# Mutating an antibody Fv against a Pseudomonas DUF3077 protein

The target was a DUF3077 domain-containing protein from Pseudomonas: MVASENISEMTMKKLVPDPPVTDLTYQAAKSQATQVMDILSNTILQYLDAEAPDLRSTLLENMSTQTALLHALLAHIKAQEAQA

The starting Fv, with its heavy chain (HC) and light chain (LC) each numbered sequentially, was: VH: EVQLQESGPSLVKPSQTLSLTCSVTGDTNKIRILSWIRKFPGNKLEYMGYIFKFGFTKYHPSLKSRISITRDTSKNQHYLQLSSVTTEDTATYYCANFSLDYWGEGTLVTVSA VL: DIVLTQSPATLSVTPGDSVSLSCRASQSVEMMLHWYQQKSHESPRLLIKYTDYRASGIPSRFSGSGSGTDFTLSINSVETEDFGMYFCQQAYIFPYTFGGGTKLEIK

Backbone model:
């Protein structure tokens, strides 16, 4: 259980940009969205291969966090394109 | 319990295509994503690529023009083809699951004129 | 590609010693770092997944730890069957990469 929580917290902190998503330039947001997509894809594959229930639960939490971040990045990109 | 076993020729000439088979026996449901890894002389390991159920593949960028990973689901067999080989492709080749908990025994392939 | 640097290259110890093996990544791999053992003429064997998650059947004398780019495999009271090669591997960003290995040998 501790390892599961640590993976979830560490993944979340590493994926959230410093500064907030709304402060990113258009190009930075696109670059980070690509990176989050790669990480999410890897996390999905790890989940599909995992057998231990606590590990599977942690990987699902990571996917949820990565999906939320990707959603925010795409919304920011869309807003910037509307203003151009 | 699942077993993985590599098979194929141990000697391949430069410019030819290296072809290996991975046979999966026992609890085959434990192998959903099949990976190929090679170990060079000097203990350097390389994750060559993988094939997912439904045939999706991902390949190491340095091999992308020369590598093919395929499967025959009816035979529980997976295949590695590496074209245009050179002596630098001499390695022990392993098949494994994606997370590398289950490994085949490995097969040494020597590329030599 | 993410480079993993393992140190030391060779570690000579007497059975019963406790040791630590280092793996350093060229950029953060978060917790997506695995450890493998490989003995002569054998296939690699998974020891530790995700930094500190011991694989099924692995003795409790093996443990993993780390933060950011720095990871450690610890072996408390090395046994004679523990001698061999140890590799770290990142599973964070494809292509997944391995460290160069640490050889654990008898002094």
């Amino acid at each position: 259980m501790v390892a599961s929580e640590n993976i979830s917290e560490m993944t979340m902190k590493k994926l959230v940009p410093d500064p907030p998503v709304t402060d990113l330039t258009y190009q930075a947001a696109k670059s980070q969205a690509t990176q989050v997509m790669d990480i999410l894809s890897n996390t999905i594959l790890q989940y599909l291969d995992a057998e231990a229930p606590d590990l599977r639960s942690t990987l699902l939490e990571n996917m949820s966090t990565q999906t939320a971040l990707l959603h925010a990045l795409l919304a920011h990109i869309k807003a910037q394109e509307a203003q151009a | 319990e699942v077993q993985l076993q590599e098979s194929g020729p141990s000697l391949v000439k430069p410019s030819q295509t290296l072809s290996l088979t991975c046979s999966v026996t026992g609890d085959t449901n434990k192998i959903r994503i099949l990976s190929w890894i090679r170990k060079f002389p000097g203990n350097k390991l390389e994750y060559m690529g993988y094939i997912f159920k439904f045939g999706f593949t991902k390949y190491h960028p340095s091999l992308k023009s020369r590598i093919s990973i395929t499967r025959d689901t009816s035979k529980n067999q997976h295949y590695l083809q590496l074209s245009s080989v050179t002596t630098e492709d001499t390695a022990t080749y392993y098949c494994a699951n994606f997370s590398l908990d289950y490994w085949g025994e490995g097969t040494l392939v020597t590329v030599s004129a | 590609d993410i480079v993993l640097t393992q140190s030391p290259a060779t570690l000579s110890v007497t059975p019963g010693d406790s040791v630590s093996l280092s793996c350093r990544a060229s950029q953060s791999v978060e917790m997506m770092l695995h450890w493998y053992q490989q003995k002569s003429h054998e296939s690699p064997r998974l020891l530790i997944k995700y930094t500190d998650y011991r694989a099924s059947g692995i003795p409790s004398r093996f443990s993993g730890s780390g933060s950011g780019t720095d990871f450690t495999l610890s072996i408390n009271s090395v046994e004679t069957e523990d001698f061999g090669m140890y590799f770290c591997q990142q599973a964070y960003i494809f292509p997944y990469t391995f460290g160069g290995g640490t050889k654990l040998e008898i002094k």

All structures and binding effects described here were inferred by computation, and none was observed in an experiment.

## CDR-H3 and CDR-L1

Mutating HC Asp101 to Ser in CDR-H3 had a neutral predicted effect, so the starting design remained the reference, the best design so far. The mutation removed a negative charge, but neither version could be placed reliably on the target, leaving no contacts to compare.

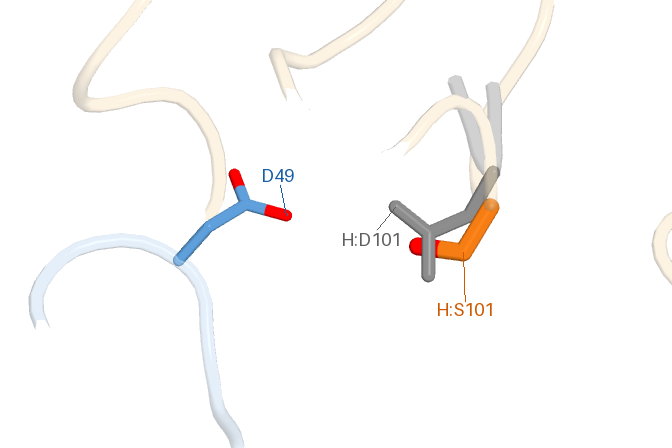
HC Asp101 to Ser is shown with the old side chain in gray, the new one in orange and target Asp49 in blue. The close-ups each come from a single predicted structure, whose polar contacts are dashed; the text follows the consensus of the predictions, so the two can differ.

A mutant combining HC Phe98 to Val in CDR-H3 with LC Ser28 to Tyr and LC Met31 to Trp in CDR-L1 scored level with the reference. Removing an aromatic ring from one loop and adding rings to another left the binding mode unresolved.

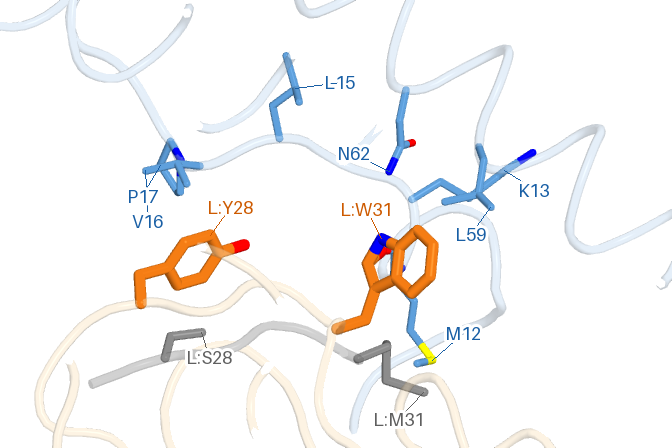
LC Met31 to Trp and LC Ser28 to Tyr are shown with target Met12, Lys13, Leu15, Val16, Pro17, Leu59 and Asn62.

LC Ser28 to Arg was predicted to bind neither better nor worse. With a long, positively charged side chain here, the Fv still had no well-defined position on the target.

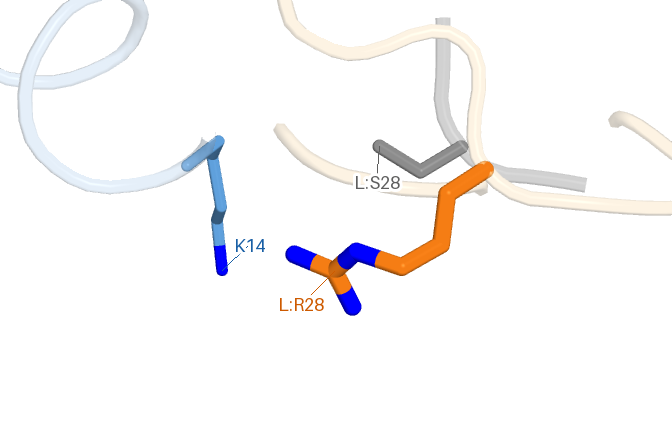
LC Ser28 to Arg is shown with target Lys14.

LC Ser28 to Leu matched the reference in silico, and its placement was also uncertain. Aromatic, charged and aliphatic replacements at this position had all made little difference, and none was kept.

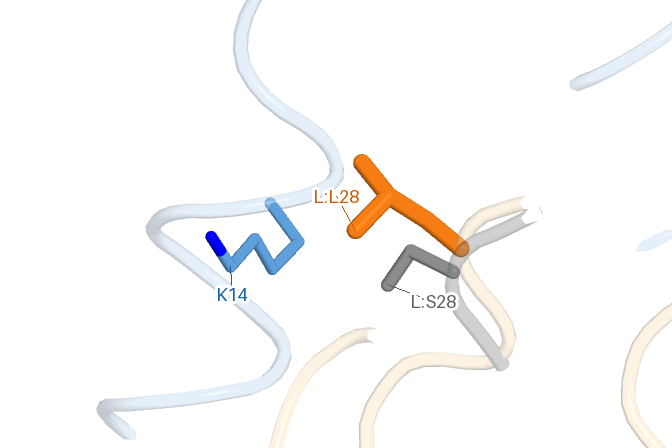
LC Ser28 to Leu is shown with target Lys14.

## CDR-H2 and the light-chain loops

Together, HC Lys58 to Arg in CDR-H2, LC Met32 to Tyr in CDR-L1 and LC Ala91 to Ser in CDR-L3 scored above the starting design, and this mutant became the reference. The Fv now had a credible modelled position on the target's helices. HC Arg58 formed a salt bridge with target Asp38. LC Tyr32 lay against target Gln46 and hydrogen-bonded to target Thr43, Asn62 and Gln66, while LC Ser91 made backbone and side-chain hydrogen bonds with the same Gln46. Each new residue plausibly suited this polar surface, but this comparison could not divide the credit.

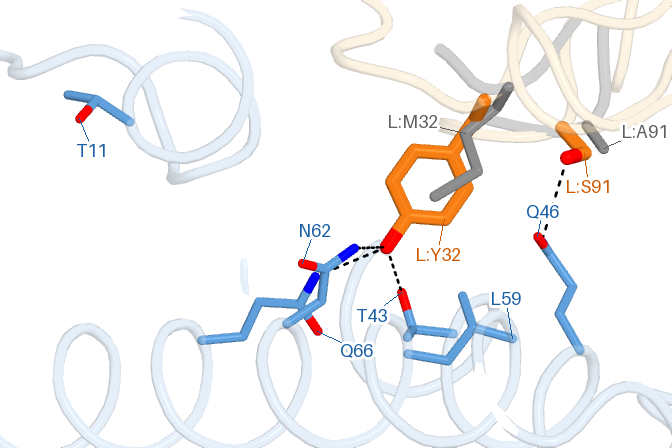
LC Met32 to Tyr and LC Ala91 to Ser are shown with target Thr11, Thr43, Gln46, Leu59, Asn62 and Gln66.

The predicted effect of LC Glu30 to Gln, in CDR-L1, was negative, and the mutation was dropped. Glutamate had only grazed target Lys13, whereas glutamine hydrogen-bonded to the backbone of target Lys14 and rested against Lys14 and Leu15. These added contacts did not explain the decline. One possibility is that the lost negative charge had been useful near the target's lysines.

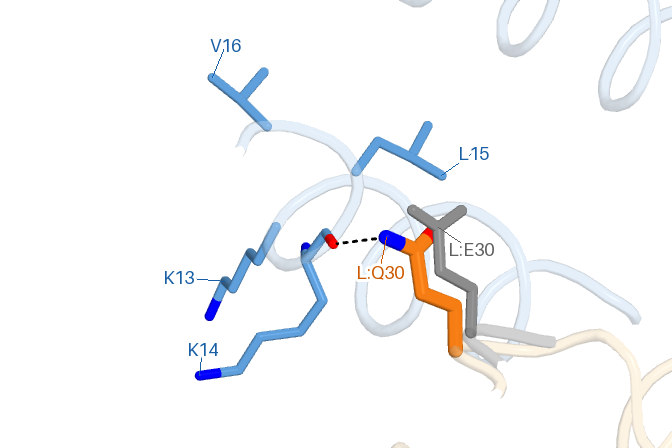
LC Glu30 to Gln is shown with target Lys13, Lys14, Leu15 and Val16.

## CDR-H1 and CDR-H3

HC Arg32 to Lys, in CDR-H1, outperformed the reference in silico and was carried forward. Arginine had hydrogen-bonded to the backbone of target Leu48, which lysine merely brushed, so the contacts offered no clear reason for the gain. Perhaps the slimmer lysine was easier to accommodate while supplying the same charge.

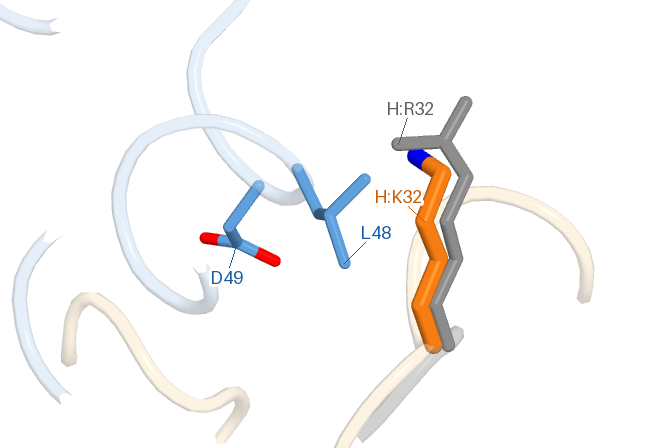
HC Arg32 to Lys is shown with target Leu48 and Asp49.

With HC Ser99 to Tyr in CDR-H3, the Fv was predicted to bind far worse, so serine stayed. It had held target Asp49 through backbone and side-chain hydrogen bonds, whereas the mutant could no longer be placed reliably. Serine's hydroxyl lies close to the main chain, letting both engage one carboxylate, and a bulky ring probably could not fit that arrangement.

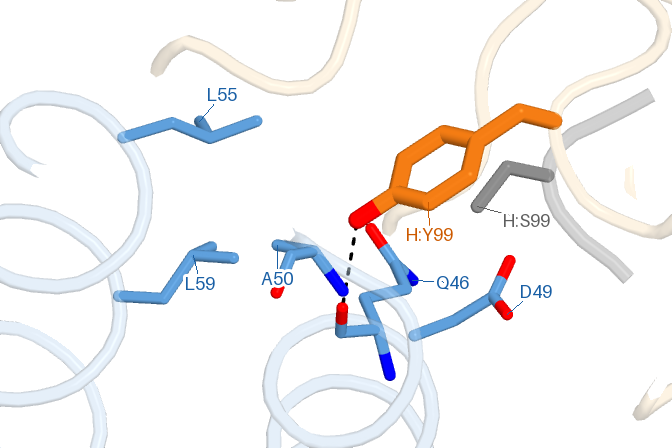
HC Ser99 to Tyr is shown with target Gln46, Asp49, Ala50, Leu55 and Leu59.

## Around target Leu45 and Gln46

A mutant carrying HC Tyr50 to Ser in CDR-H2, LC Tyr32 to Ser in CDR-L1 and LC Ile93 to Met in CDR-L3 scored below the reference and was set aside. HC Tyr50 had covered target Leu45, and LC Tyr32 had engaged the patch around target Thr43 and Gln46, but neither serine kept a consistent contact. LC Met93 only skimmed target Gln35, Asp38, Ile39 and Asn42, where isoleucine had sat against Gln35 and Ile39.

The Fv also shifted. LC Met31 left target Thr58, and target Gln46 lost its hydrogen bond with LC Tyr50 and its backbone-mediated bond with LC Ser91. In exchange, HC Arg58 hydrogen-bonded to target Asn42 and LC Tyr53 met target Asp54. Lost aromatic packing was a plausible cause of the decline, though no mutation was isolated.

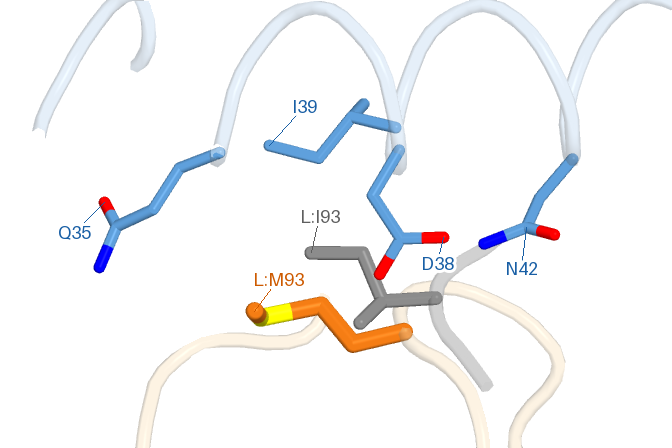
LC Ile93 to Met is shown with target Gln35, Asp38, Ile39 and Asn42.

LC Tyr32 to Glu underperformed the reference in silico by a wide margin and was rejected. Glutamate hydrogen-bonded to target Asn42 and Gln46, but gave up tyrosine's bonds to target Thr43, Asn62 and Gln66 and its packing against Thr43 and Gln46. Elsewhere, HC Phe52 slid from target Leu45 to Leu48, HC Phe98 met target Asp49, the backbone bond of LC Ser91 moved from target Gln46 to Asn42, and LC Met31 lost target Thr58. A flexible, charged side chain was apparently a poor substitute for a broad, neutral ring.

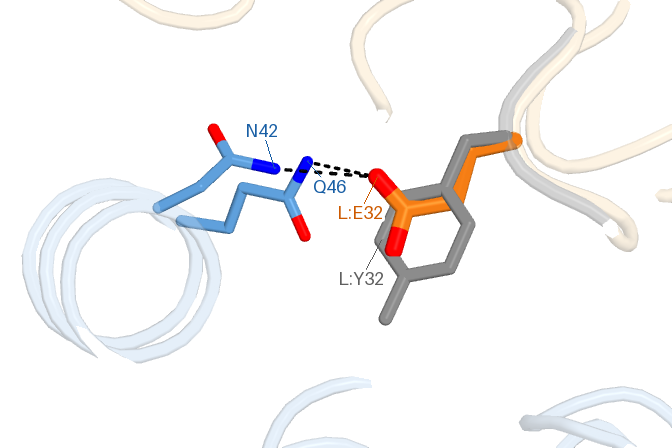
LC Tyr32 to Glu is shown with target Asn42 and Gln46, with the old binder superimposed on the new pose.

HC Phe98 to Arg had a strongly negative predicted effect, and the reference was unchanged. This CDR-H3 ring had nestled against target Leu45 and Gln46, and with arginine no dependable binding mode remained. Burying a charge beside a leucine is costly, which may account for the result.

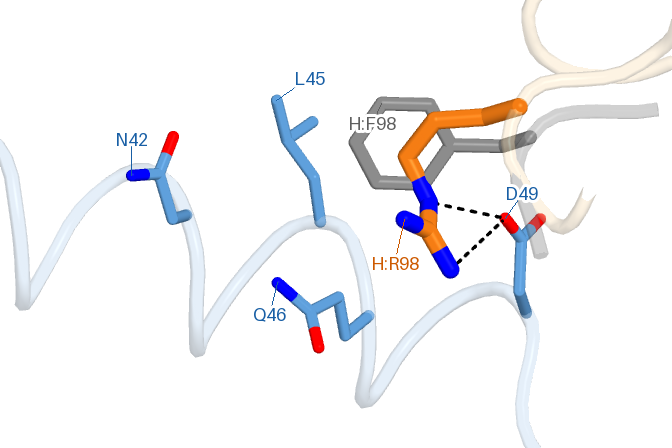
HC Phe98 to Arg is shown with target Asn42, Leu45, Gln46 and Asp49.

## Along target Asp38, Asn42 and Gln46

Changing HC Arg58 to Val gave a mutant that scored far below the reference and was discarded. Short, uncharged valine could not reproduce the salt bridge to target Asp38, and the Fv's position became uncertain. This suggested that the salt bridge was an anchor, although it did not establish whether arginine was better than the original lysine.

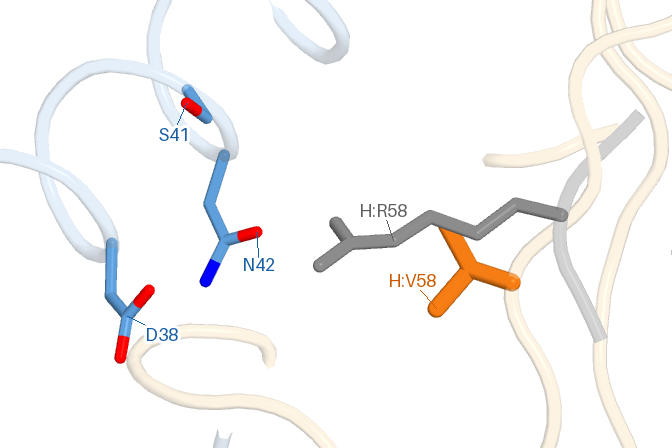
HC Arg58 to Val is shown with target Asp38, Ser41 and Asn42.

LC Ser91 to Ala, a return to the starting residue, was predicted to bind worse, so serine was retained. The backbone hydrogen bond with target Gln46 survived, but the side-chain bond disappeared, and a new contact between HC Phe52 and target Leu48 did not compensate. Because these residues differ only by a hydroxyl, the mutant isolated that group's contribution.

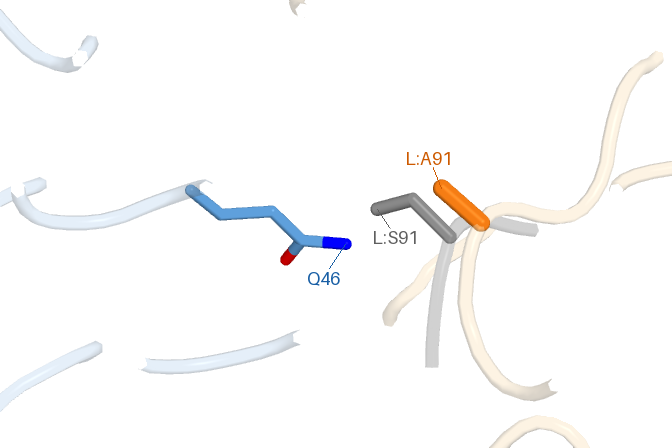
LC Ser91 to Ala is shown with target Gln46.

LC Tyr96 to Phe, in CDR-L3, scored far above the reference and replaced it. The ring still lay against target Asn42, but its hydrogen bond to that residue was gone. HC Arg58 now bonded to target Asn42, and HC Phe52 gained contact with target Leu48. The tyrosine hydroxyl may have been awkwardly buried, so that removing it let the interface settle. Each gained contact had also appeared in a lower-scoring mutant, so neither alone explained the improvement.

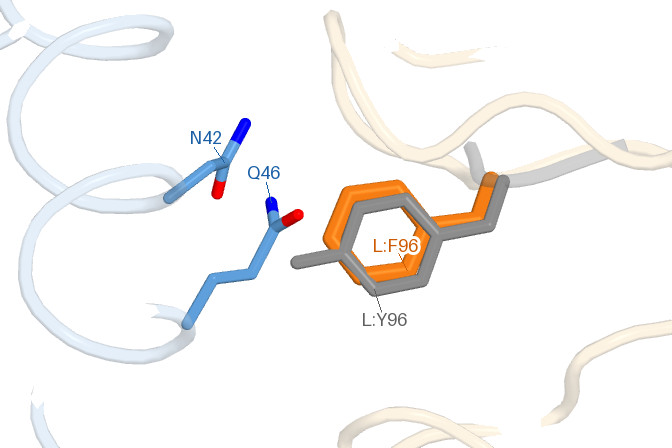
LC Tyr96 to Phe is shown with target Asn42 and Gln46.

## CDR-L1 and CDR-L3

The combination of LC Met31 to Phe, LC Tyr32 to Phe and LC Ile93 to Leu scored about the same as the reference and was not adopted. LC Phe31 kept the contact with target Thr58 and added Asn62, while LC Leu93 kept target Gln35 and Ile39 and added Asp38. LC Phe32 lost tyrosine's hydrogen bonds but stayed against target Thr43 and Gln46. The ring may therefore have mattered more than its hydroxyl, unless the accompanying mutations masked a loss.

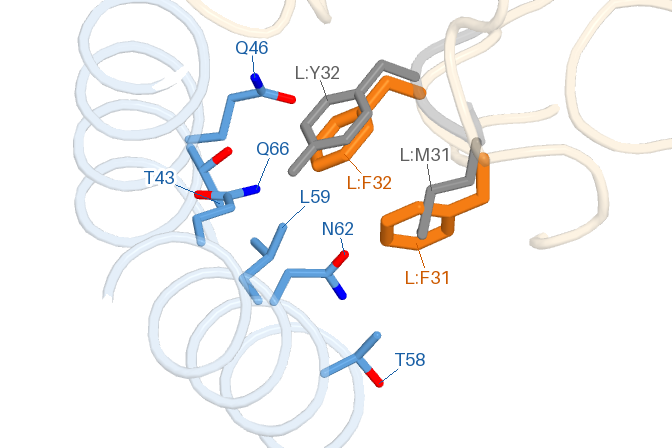
LC Tyr32 to Phe and LC Met31 to Phe are shown with target Thr43, Gln46, Thr58, Leu59, Asn62 and Gln66.

## The whole interface

The best design carried HC Arg32 to Lys, HC Lys58 to Arg, LC Met32 to Tyr, LC Ala91 to Ser and LC Tyr96 to Phe. Its interface was modelled with confidence, and it was predicted to bind far better than the starting Fv.

Its sequence was: VH: EVQLQESGPSLVKPSQTLSLTCSVTGDTNKIKILSWIRKFPGNKLEYMGYIFKFGFTRYHPSLKSRISITRDTSKNQHYLQLSSVTTEDTATYYCANFSLDYWGEGTLVTVSA VL: DIVLTQSPATLSVTPGDSVSLSCRASQSVEMYLHWYQQKSHESPRLLIKYTDYRASGIPSRFSGSGSGTDFTLSINSVETEDFGMYFCQQSYIFPFTFGGGTKLEIK

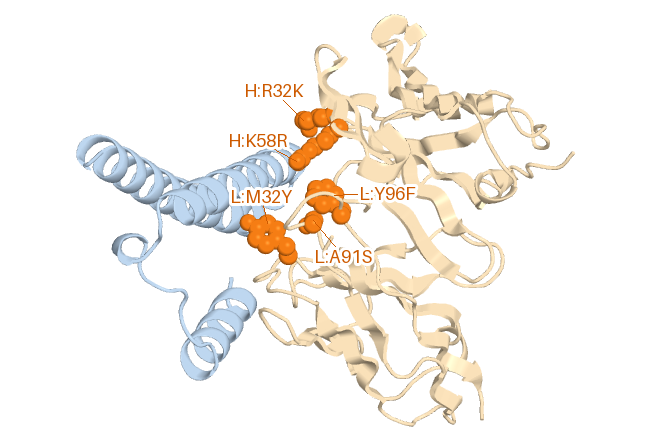
The final complex is shown with the target in pale blue, the binder in pale orange and the side chains that differ from the start as orange spheres.

The predictions favored a binder that followed the target's helical face from Asp38 to Asp49 with well-placed polar groups: a long, positive side chain at HC 58 for target Asp38, and small hydroxyl-bearing residues at LC 91 for target Gln46 and at HC 99 for target Asp49. They also favored aromatic rings at HC 98 against target Leu45 and Gln46, at LC 32 against target Thr43 and Gln46, and at LC 96, preferably without a hydroxyl, against target Asn42. HC Ile33, Tyr50 and Phe52 completed the hydrophobic cover of target Leu45.

For less clear reasons, lysine was preferred to arginine at HC 32, and glutamate to glutamine at LC 30. HC Asp101 remained near the like charge of target Asp49, but its replacement had been tested only before the Fv had a defined position.

The predictions argued against bulk at HC 99, charged replacements for the rings at HC 98 and LC 32, a short nonpolar residue at HC 58, and removal of the hydroxyl at LC 91.